Target, a glutaredoxin domain-containing protein from Frigidibacter: MSHNHIELFTTPTCPDCVILKRWLEAQGLVYIERDLRNPGIAEEARRRTGLRIAPITIIDGKALWGPAADQIARLRPLIGVAHAD

Starting binder: SSDELRRYLEDQRSHFYWQVDTIKEFVRENLDEEFQDRFLSRIDEIKDEAEEEVSEVDEDDFDELYRIYRRYYNMLWALLREIREEIERERR

Co-folded model of the target and the binder:
């Protein structure tokens, strides 16, 4: 069973964050949600990625940003799909 | 539903403006003054164009309004990609 470590930086009004969360859940992936409205979380996002703009996905230490569709395209090759062959 | 679409529109509109402000902040924090003026102007142009298109649409046409804000929101992401590439060149 493959286990990616996924953090998702979001805000409550972020439409792409909703899309990303739904997609991750449909893949059966577990993620930790981080709320950018919290100044400490926003500063952490800036330090780790250079950005405070939702959504940001950190997967196994790699930062992805941009619209949900772009991030999903980049996530597909990074997630483990044990039965995909 | 009409209520669900109105909520998506309101969230997308709110997030679009939040993104405008956030990208401006990023530009001010990370680029030399010469490049700041150029990118800040382009961000404002995107915002102004979005507002102009929105002003031409019935305020109850939630689907069309959502599509407009969605398009310009994606243009802001594309611009952010350009900005990050410029930062890379500047630091070389």
């Amino acid at each position: 069973m493959s286990h990616n470590h996924i953090e998702l930086f979001t805000t409550p009004t972020c439409p792409d964050c909703v899309i990303l969360k739904r997609w991750l859940e449909a893949q059966g992936l577990v993620y930790i949600e981080r709320d950018l409205r919290n100044p400490g979380i926003a500063e952490e996002a800036r330090r780790r990625t250079g950005l405070r703009i939702a959504p940001i996905t950190i997967i196994d230490g790699k930062a992805l940003w941009g619209p949900a569709a772009d991030q999903i395209a980049r996530l597909r090759p990074l997630i483990g799909v044990a039965h995909a062959d | 539903s009409s209520d669900e679409l109105r909520r998506y529109l309101e969230d997308q509109r709110s997030h679009f403006y939040w993104q405008v402000d956030t990208i401006k902040e990023f530009v001010r924090e990370n680029l030399d003054e010469e490049f700041q003026d150029r990118f800040l102007s382009r961000i404002d142009e995107i915002k102004d164009e979005a507002e102009e298109e929105v002003s031409e649409v019935d305020e109850d046409d939630f689907d069309e309004l959502y599509r407009i804000y969605r398009r310009y929101y994606n243009m802001l992401w594309a611009l952010l990609r350009e900005i990050r590439e410029e930062i890379e060149r500047e630091r070389r």

The site lay mostly in the target's loops: T11, T13 and C14, a stretch from G50 to P55, and G66 and P67. The target's helical P15 and D16 and its strand residue W65 also took part. The binder faced this surface with helix 1, which ran from the target's T13 to L51, and helix 3, which reached from D16 to W65. All structures and outcomes here are computed predictions, with no experiment behind them.

## Trial 1: R84M

With R84M in helix 3, predicted affinity rose. The arginine had hydrogen-bonded to the target's T49 backbone and touched L51 and W65. Methionine kept only W65, while the binder's Y73 gained a hydrogen bond to the target's A54 backbone. An uncharged, flexible side chain may suit the greasy surface around W65 better. This design became the incumbent.

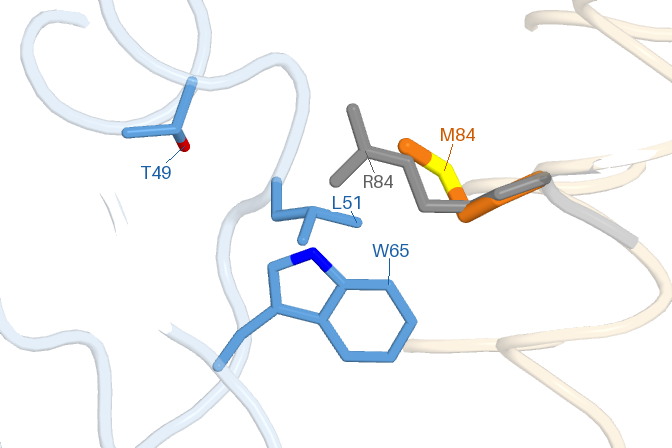
R84M near the target's T49, L51 and W65, with the old side chain in gray, the new one in orange and target residues in blue. Dashes in these pictures mark polar contacts in a single prediction; the text goes by what most predictions agree on, which may be fewer bonds.

## Trial 2: Q19E, E29Q, R81I

Together, Q19E, E29Q and R81I made the modelled interaction much weaker. The binder's Q29 lost the salt bridge to the target's R52, and E19 set a charge against the hydrophobic I53. I81 still touched W65 and removed a positive charge near the target's R74, but the binder's W18 and Y73 both lost hold of A54. The lost ion pair and the awkward charge were both plausible costs, though neither was isolated.

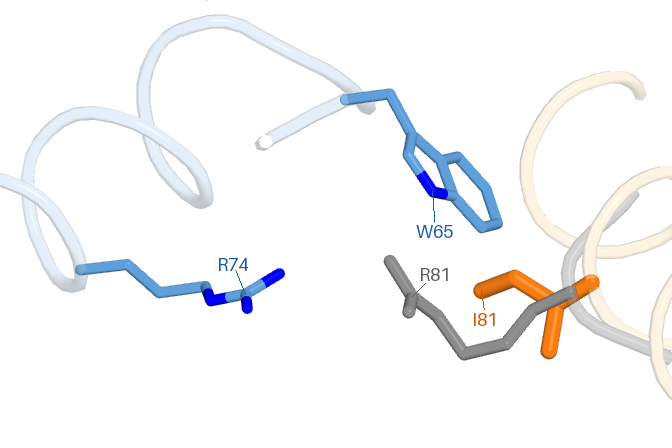
R81I with the target's W65 and R74.

## Trial 3: F26Y

F26Y in helix 1 was predicted to diminish binding sharply. Tyrosine kept phenylalanine's contact with the target's L51 and added a hydrogen bond to the G50 backbone. Farther along the helix, however, the binder's D11 and H15 left the target's T13, and W18 left A54. Accommodating the hydroxyl may have shifted the whole helix.

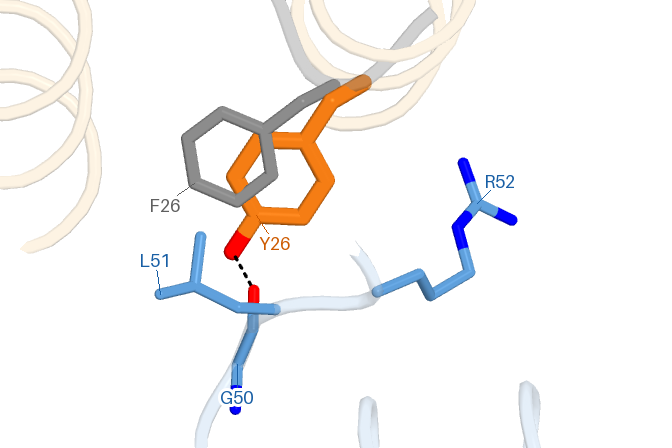
F26Y beside the target's G50, L51 and R52.

## Trial 4: Q19V, T22H, R81K

Computed binding went up with Q19V, T22H and R81K. Valine rested against the target's I53, where glutamine had made no steady contact in the incumbent. Histidine kept threonine's contact with I53 but not R52, and lysine stayed on W65 without arginine's close approach to the target's positive R74. Better nonpolar cover and less repulsion could both have helped, so no single change earned the credit. All three joined R84M in the new incumbent.

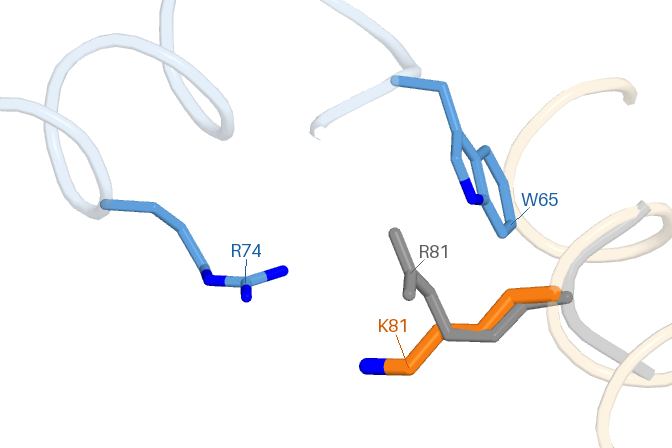
R81K with the target's W65 and R74.

## Trial 5: E25D

E25D left predicted affinity essentially unchanged. The shorter aspartate gave up the salt bridge to the target's R52, which suggested that this ion pair contributed little, at least with the binder's E29 still present. The incumbent stayed.

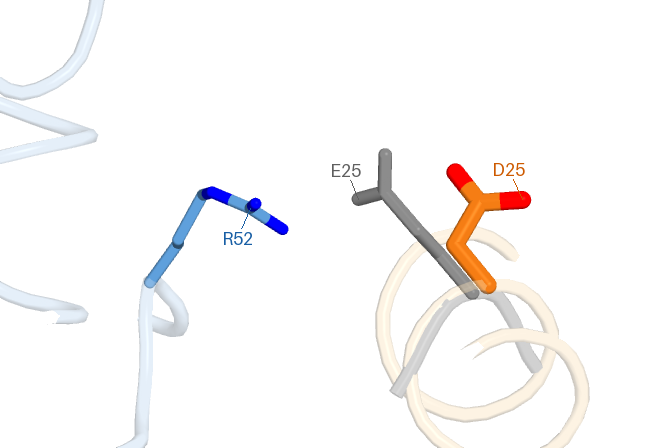
E25D and the target's R52.

## Trial 6: N74V

After N74V in helix 3, the modelled interaction was about as strong as before. Asparagine had only grazed the target's P67, and valine made no lasting contact, so there was little to gain or lose. The change was not kept.

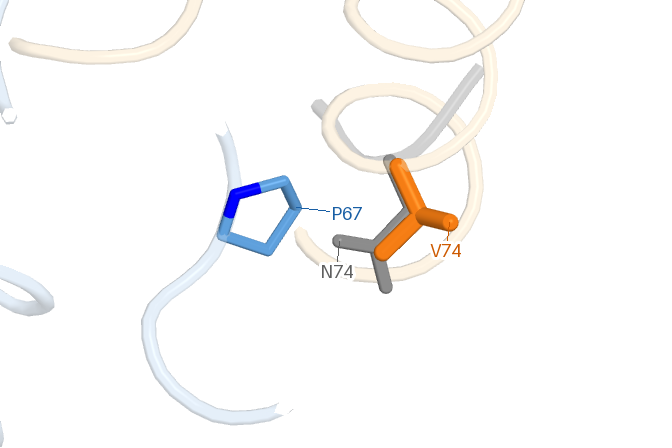
N74V near the target's P67.

## Trial 7: D11N, W18E, R70Y

Predicted affinity was lower for the combination of D11N, W18E and R70Y. The binder's N11 still met the target's T13, and Y70 turned the salt bridge with D16 into a hydrogen bond. At binder position 18, an indole lying across the target's T11, I53 and A54 gave way to a carboxylate hydrogen-bonded to T13. That loss of nonpolar cover was a likely cost, but this trial could not separate the changes.

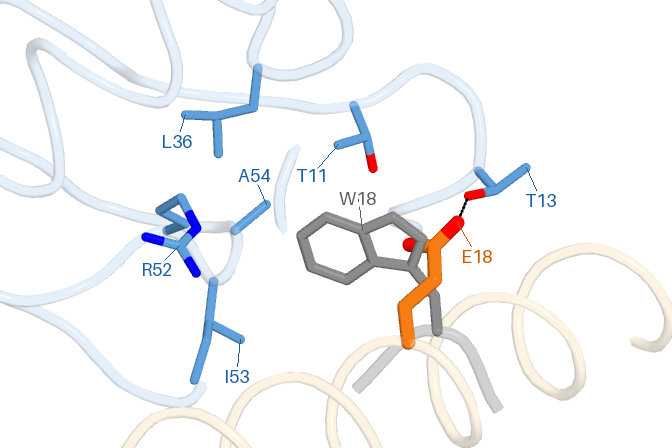
W18E among the target's T11, T13, L36, R52, I53 and A54.

## Trial 8: H22F

H22F made computed binding go down. Phenylalanine reached the target's L51, R52 and I53, where histidine had touched only I53. Meanwhile the binder's L80 lost L51 and K81 lost W65. The larger ring may have crowded the loop at the expense of helix 3.

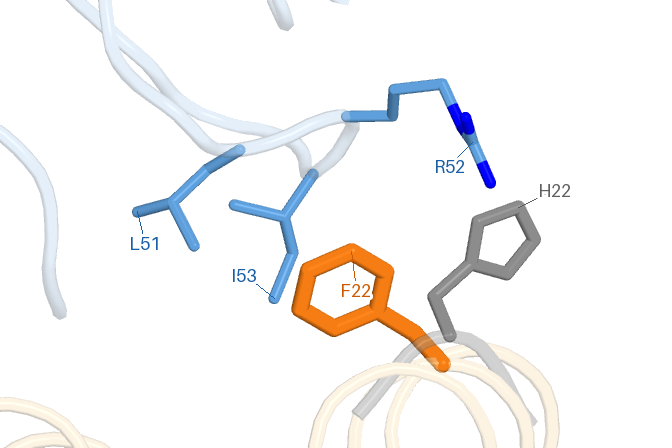
H22F against the target's L51, R52 and I53.

## Trial 9: R70H

Predicted affinity held roughly level with R70H. Histidine dropped the salt bridge to the target's D16, but the binder's Y73 formed a hydrogen bond there, and its Y8 replaced Q12 against the target's P15. The bridge thus appeared replaceable. The incumbent kept its arginine.

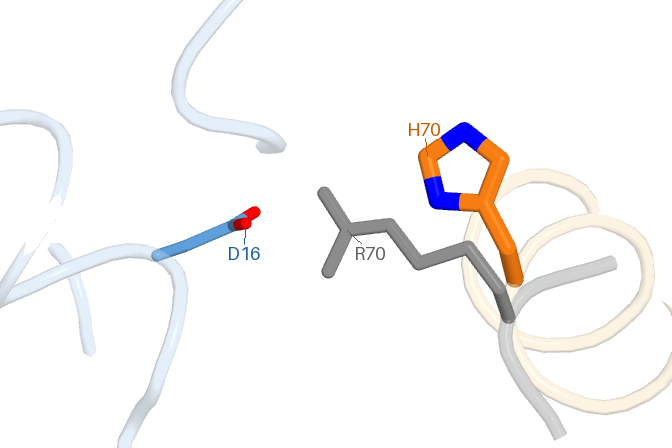
R70H and the target's D16.

## Trial 10: W77Y

The modelled interaction got weaker with W77Y. Tryptophan had spanned the target's I53, A54 and P55 on one side and W65, G66 and P67 on the other. Tyrosine retained only the second group, adding a hydrogen bond to the W65 backbone. The smaller ring apparently could not bridge both surfaces, and the new bond did not compensate.

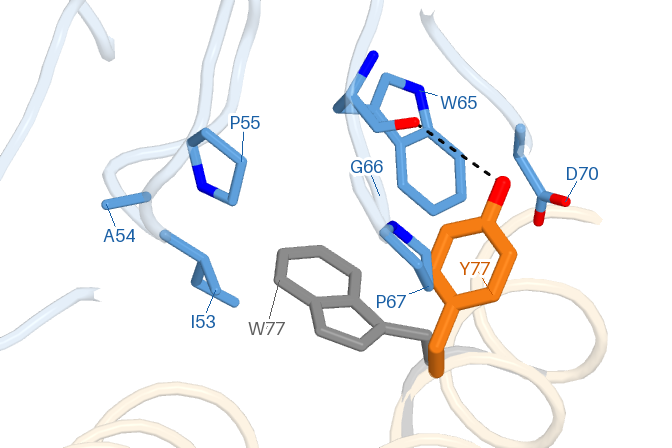
W77Y with the target's I53, A54, P55, W65, G66, P67 and D70.

## Trial 11: S14A, W18F, Y73V

S14A, W18F and Y73V together had no clear effect on computed binding. The binder's F18 preserved tryptophan's contacts with the target's T11, I53 and A54, and A14 settled against T13, which serine had only brushed. V73 lost the contact with D16, and the binder's H15 lost its hydrogen bond to A54. Phenylalanine looked a workable substitute, although gains and losses may have cancelled. None was carried forward.

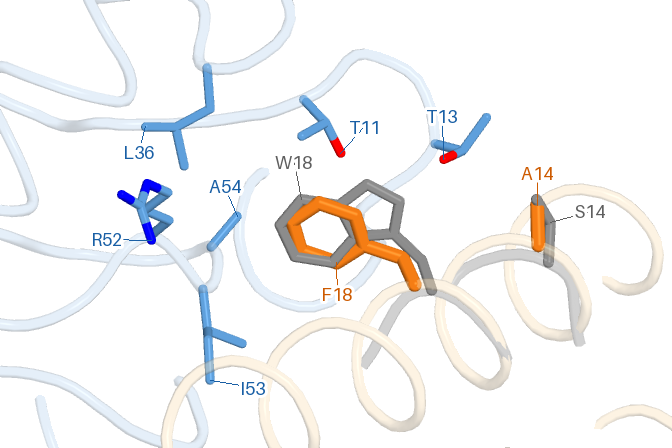
W18F and S14A near the target's T11, T13, L36, R52, I53 and A54.

## Trial 12: E25D, N74L, M75A

With E25D, N74L and M75A, predicted affinity was about the same as the incumbent's. D25 again lacked the bridge to the target's R52, L74 made fuller contact with P67, and binder position 75 had no steady partner before or after. The extra contact brought no evident net benefit, and the set was left out.

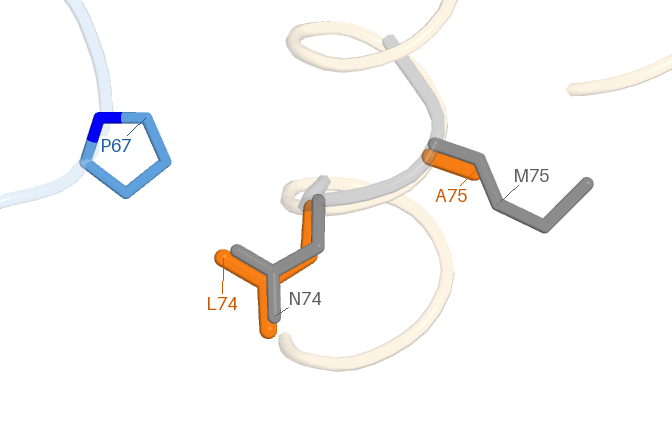
N74L and M75A with the target's P67.

## Trial 13: W18E

On its own, W18E made predicted affinity fall. Glutamate again exchanged contacts with the target's T11, I53 and A54 for a hydrogen bond to T13. This change alone was therefore enough to produce a decline like that of trial 7, probably because a charged group covers this largely nonpolar patch poorly.

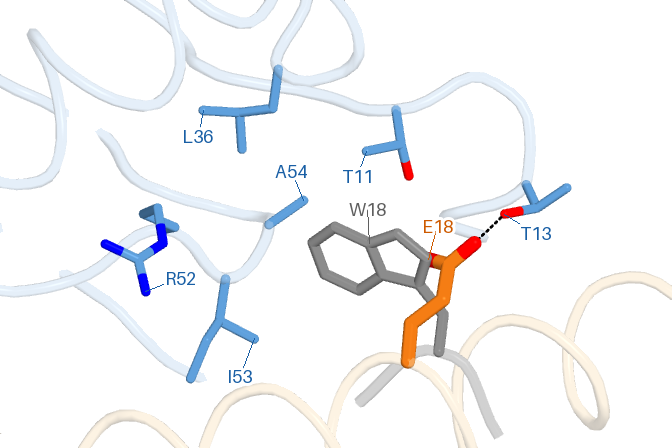
W18E among the target's T11, T13, L36, R52, I53 and A54.

## Trial 14: D11E

D11E barely moved computed binding. Aspartate had leaned on the target's T13, whereas the longer glutamate only skimmed T13 and P15. This end of helix 1 seemed tolerant, and the incumbent was retained.

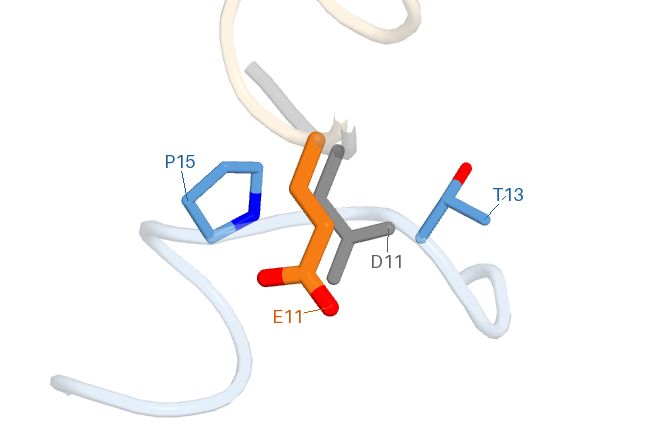
D11E near the target's T13 and P15.

## Trial 15: Q12R, W18L, R70K

Q12R, W18L and R70K were jointly predicted to diminish binding. The binder's R12 stayed on the target's P15 and added a salt bridge to D16, while K70 preserved the existing one. Leucine, however, reached only I53, leaving T11 and A54. The binder's V19 also lost I53, and W77 lost A54 and P55. Thinner packing at the centre may have outweighed the added ion pair, though leucine was not tried alone.

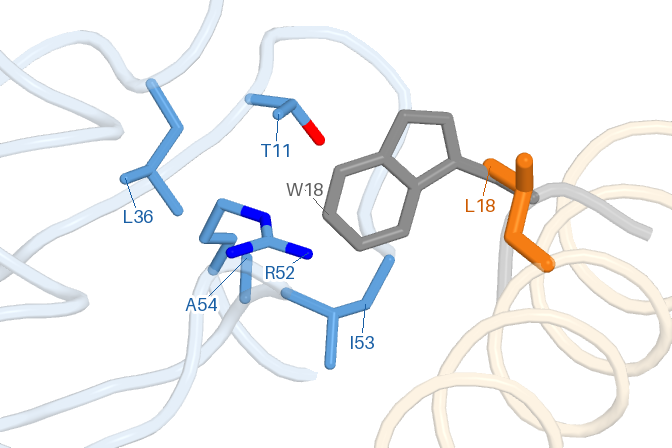
W18L with the target's T11, L36, R52, I53 and A54.

## Trial 16: H15A, V19I, H22W

Predicted affinity fell steeply with H15A, V19I and H22W. The binder's H15 had touched the target's C14, P15 and A54 and hydrogen-bonded to the A54 backbone, whereas alanine kept only P15. I19 stayed on I53 and W22 extended to L51, but the binder's W18 lost T11 and A54. Removing a histidine anchor and adding bulk at position 22 could each have unseated helix 1.

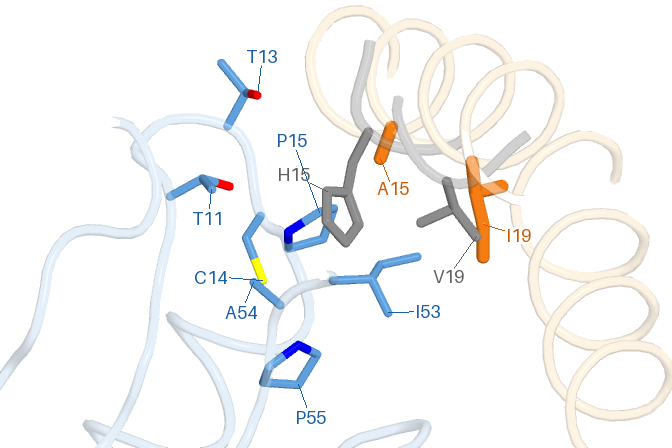
H15A and V19I near the target's T11, T13, C14, P15, I53, A54 and P55.

## What the target wants

The best design was the incumbent from trial 4, carrying Q19V, T22H, R81K and R84M. Its predicted affinity was much higher than the starting binder's, and its interface was modelled with confidence.

Final binder: SSDELRRYLEDQRSHFYWVVDHIKEFVRENLDEEFQDRFLSRIDEIKDEAEEEVSEVDEDDFDELYRIYRRYYNMLWALLKEIMEEIERERR

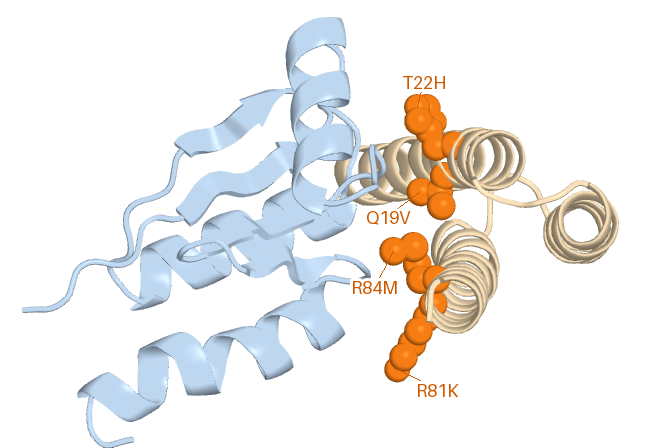
The final complex, with the target in pale blue, the binder in pale orange and side chains that differ from the start as orange spheres.

The predictions favored nonpolar cover of the target's I53, A54 and W65. On the binder, that meant tryptophan at 77 to span both sides of the site, an aromatic ring at 18, phenylalanine at 26 against L51, and methionine at 84 beside W65, with L80 touching both L51 and W65. V19, H22 and K81 were favored as a set. H15 and E29 looked worth keeping for their links to the target's A54 and R52, although each was replaced only in combination.

The models disfavored glutamate at binder position 18, tyrosine at 26 or 77, and a ring larger than histidine at 22. Binder positions 11, 25, 70 and 74 tolerated substitution without a predicted gain. New hydrogen bonds or salt bridges did not make up for lost central packing in these predictions.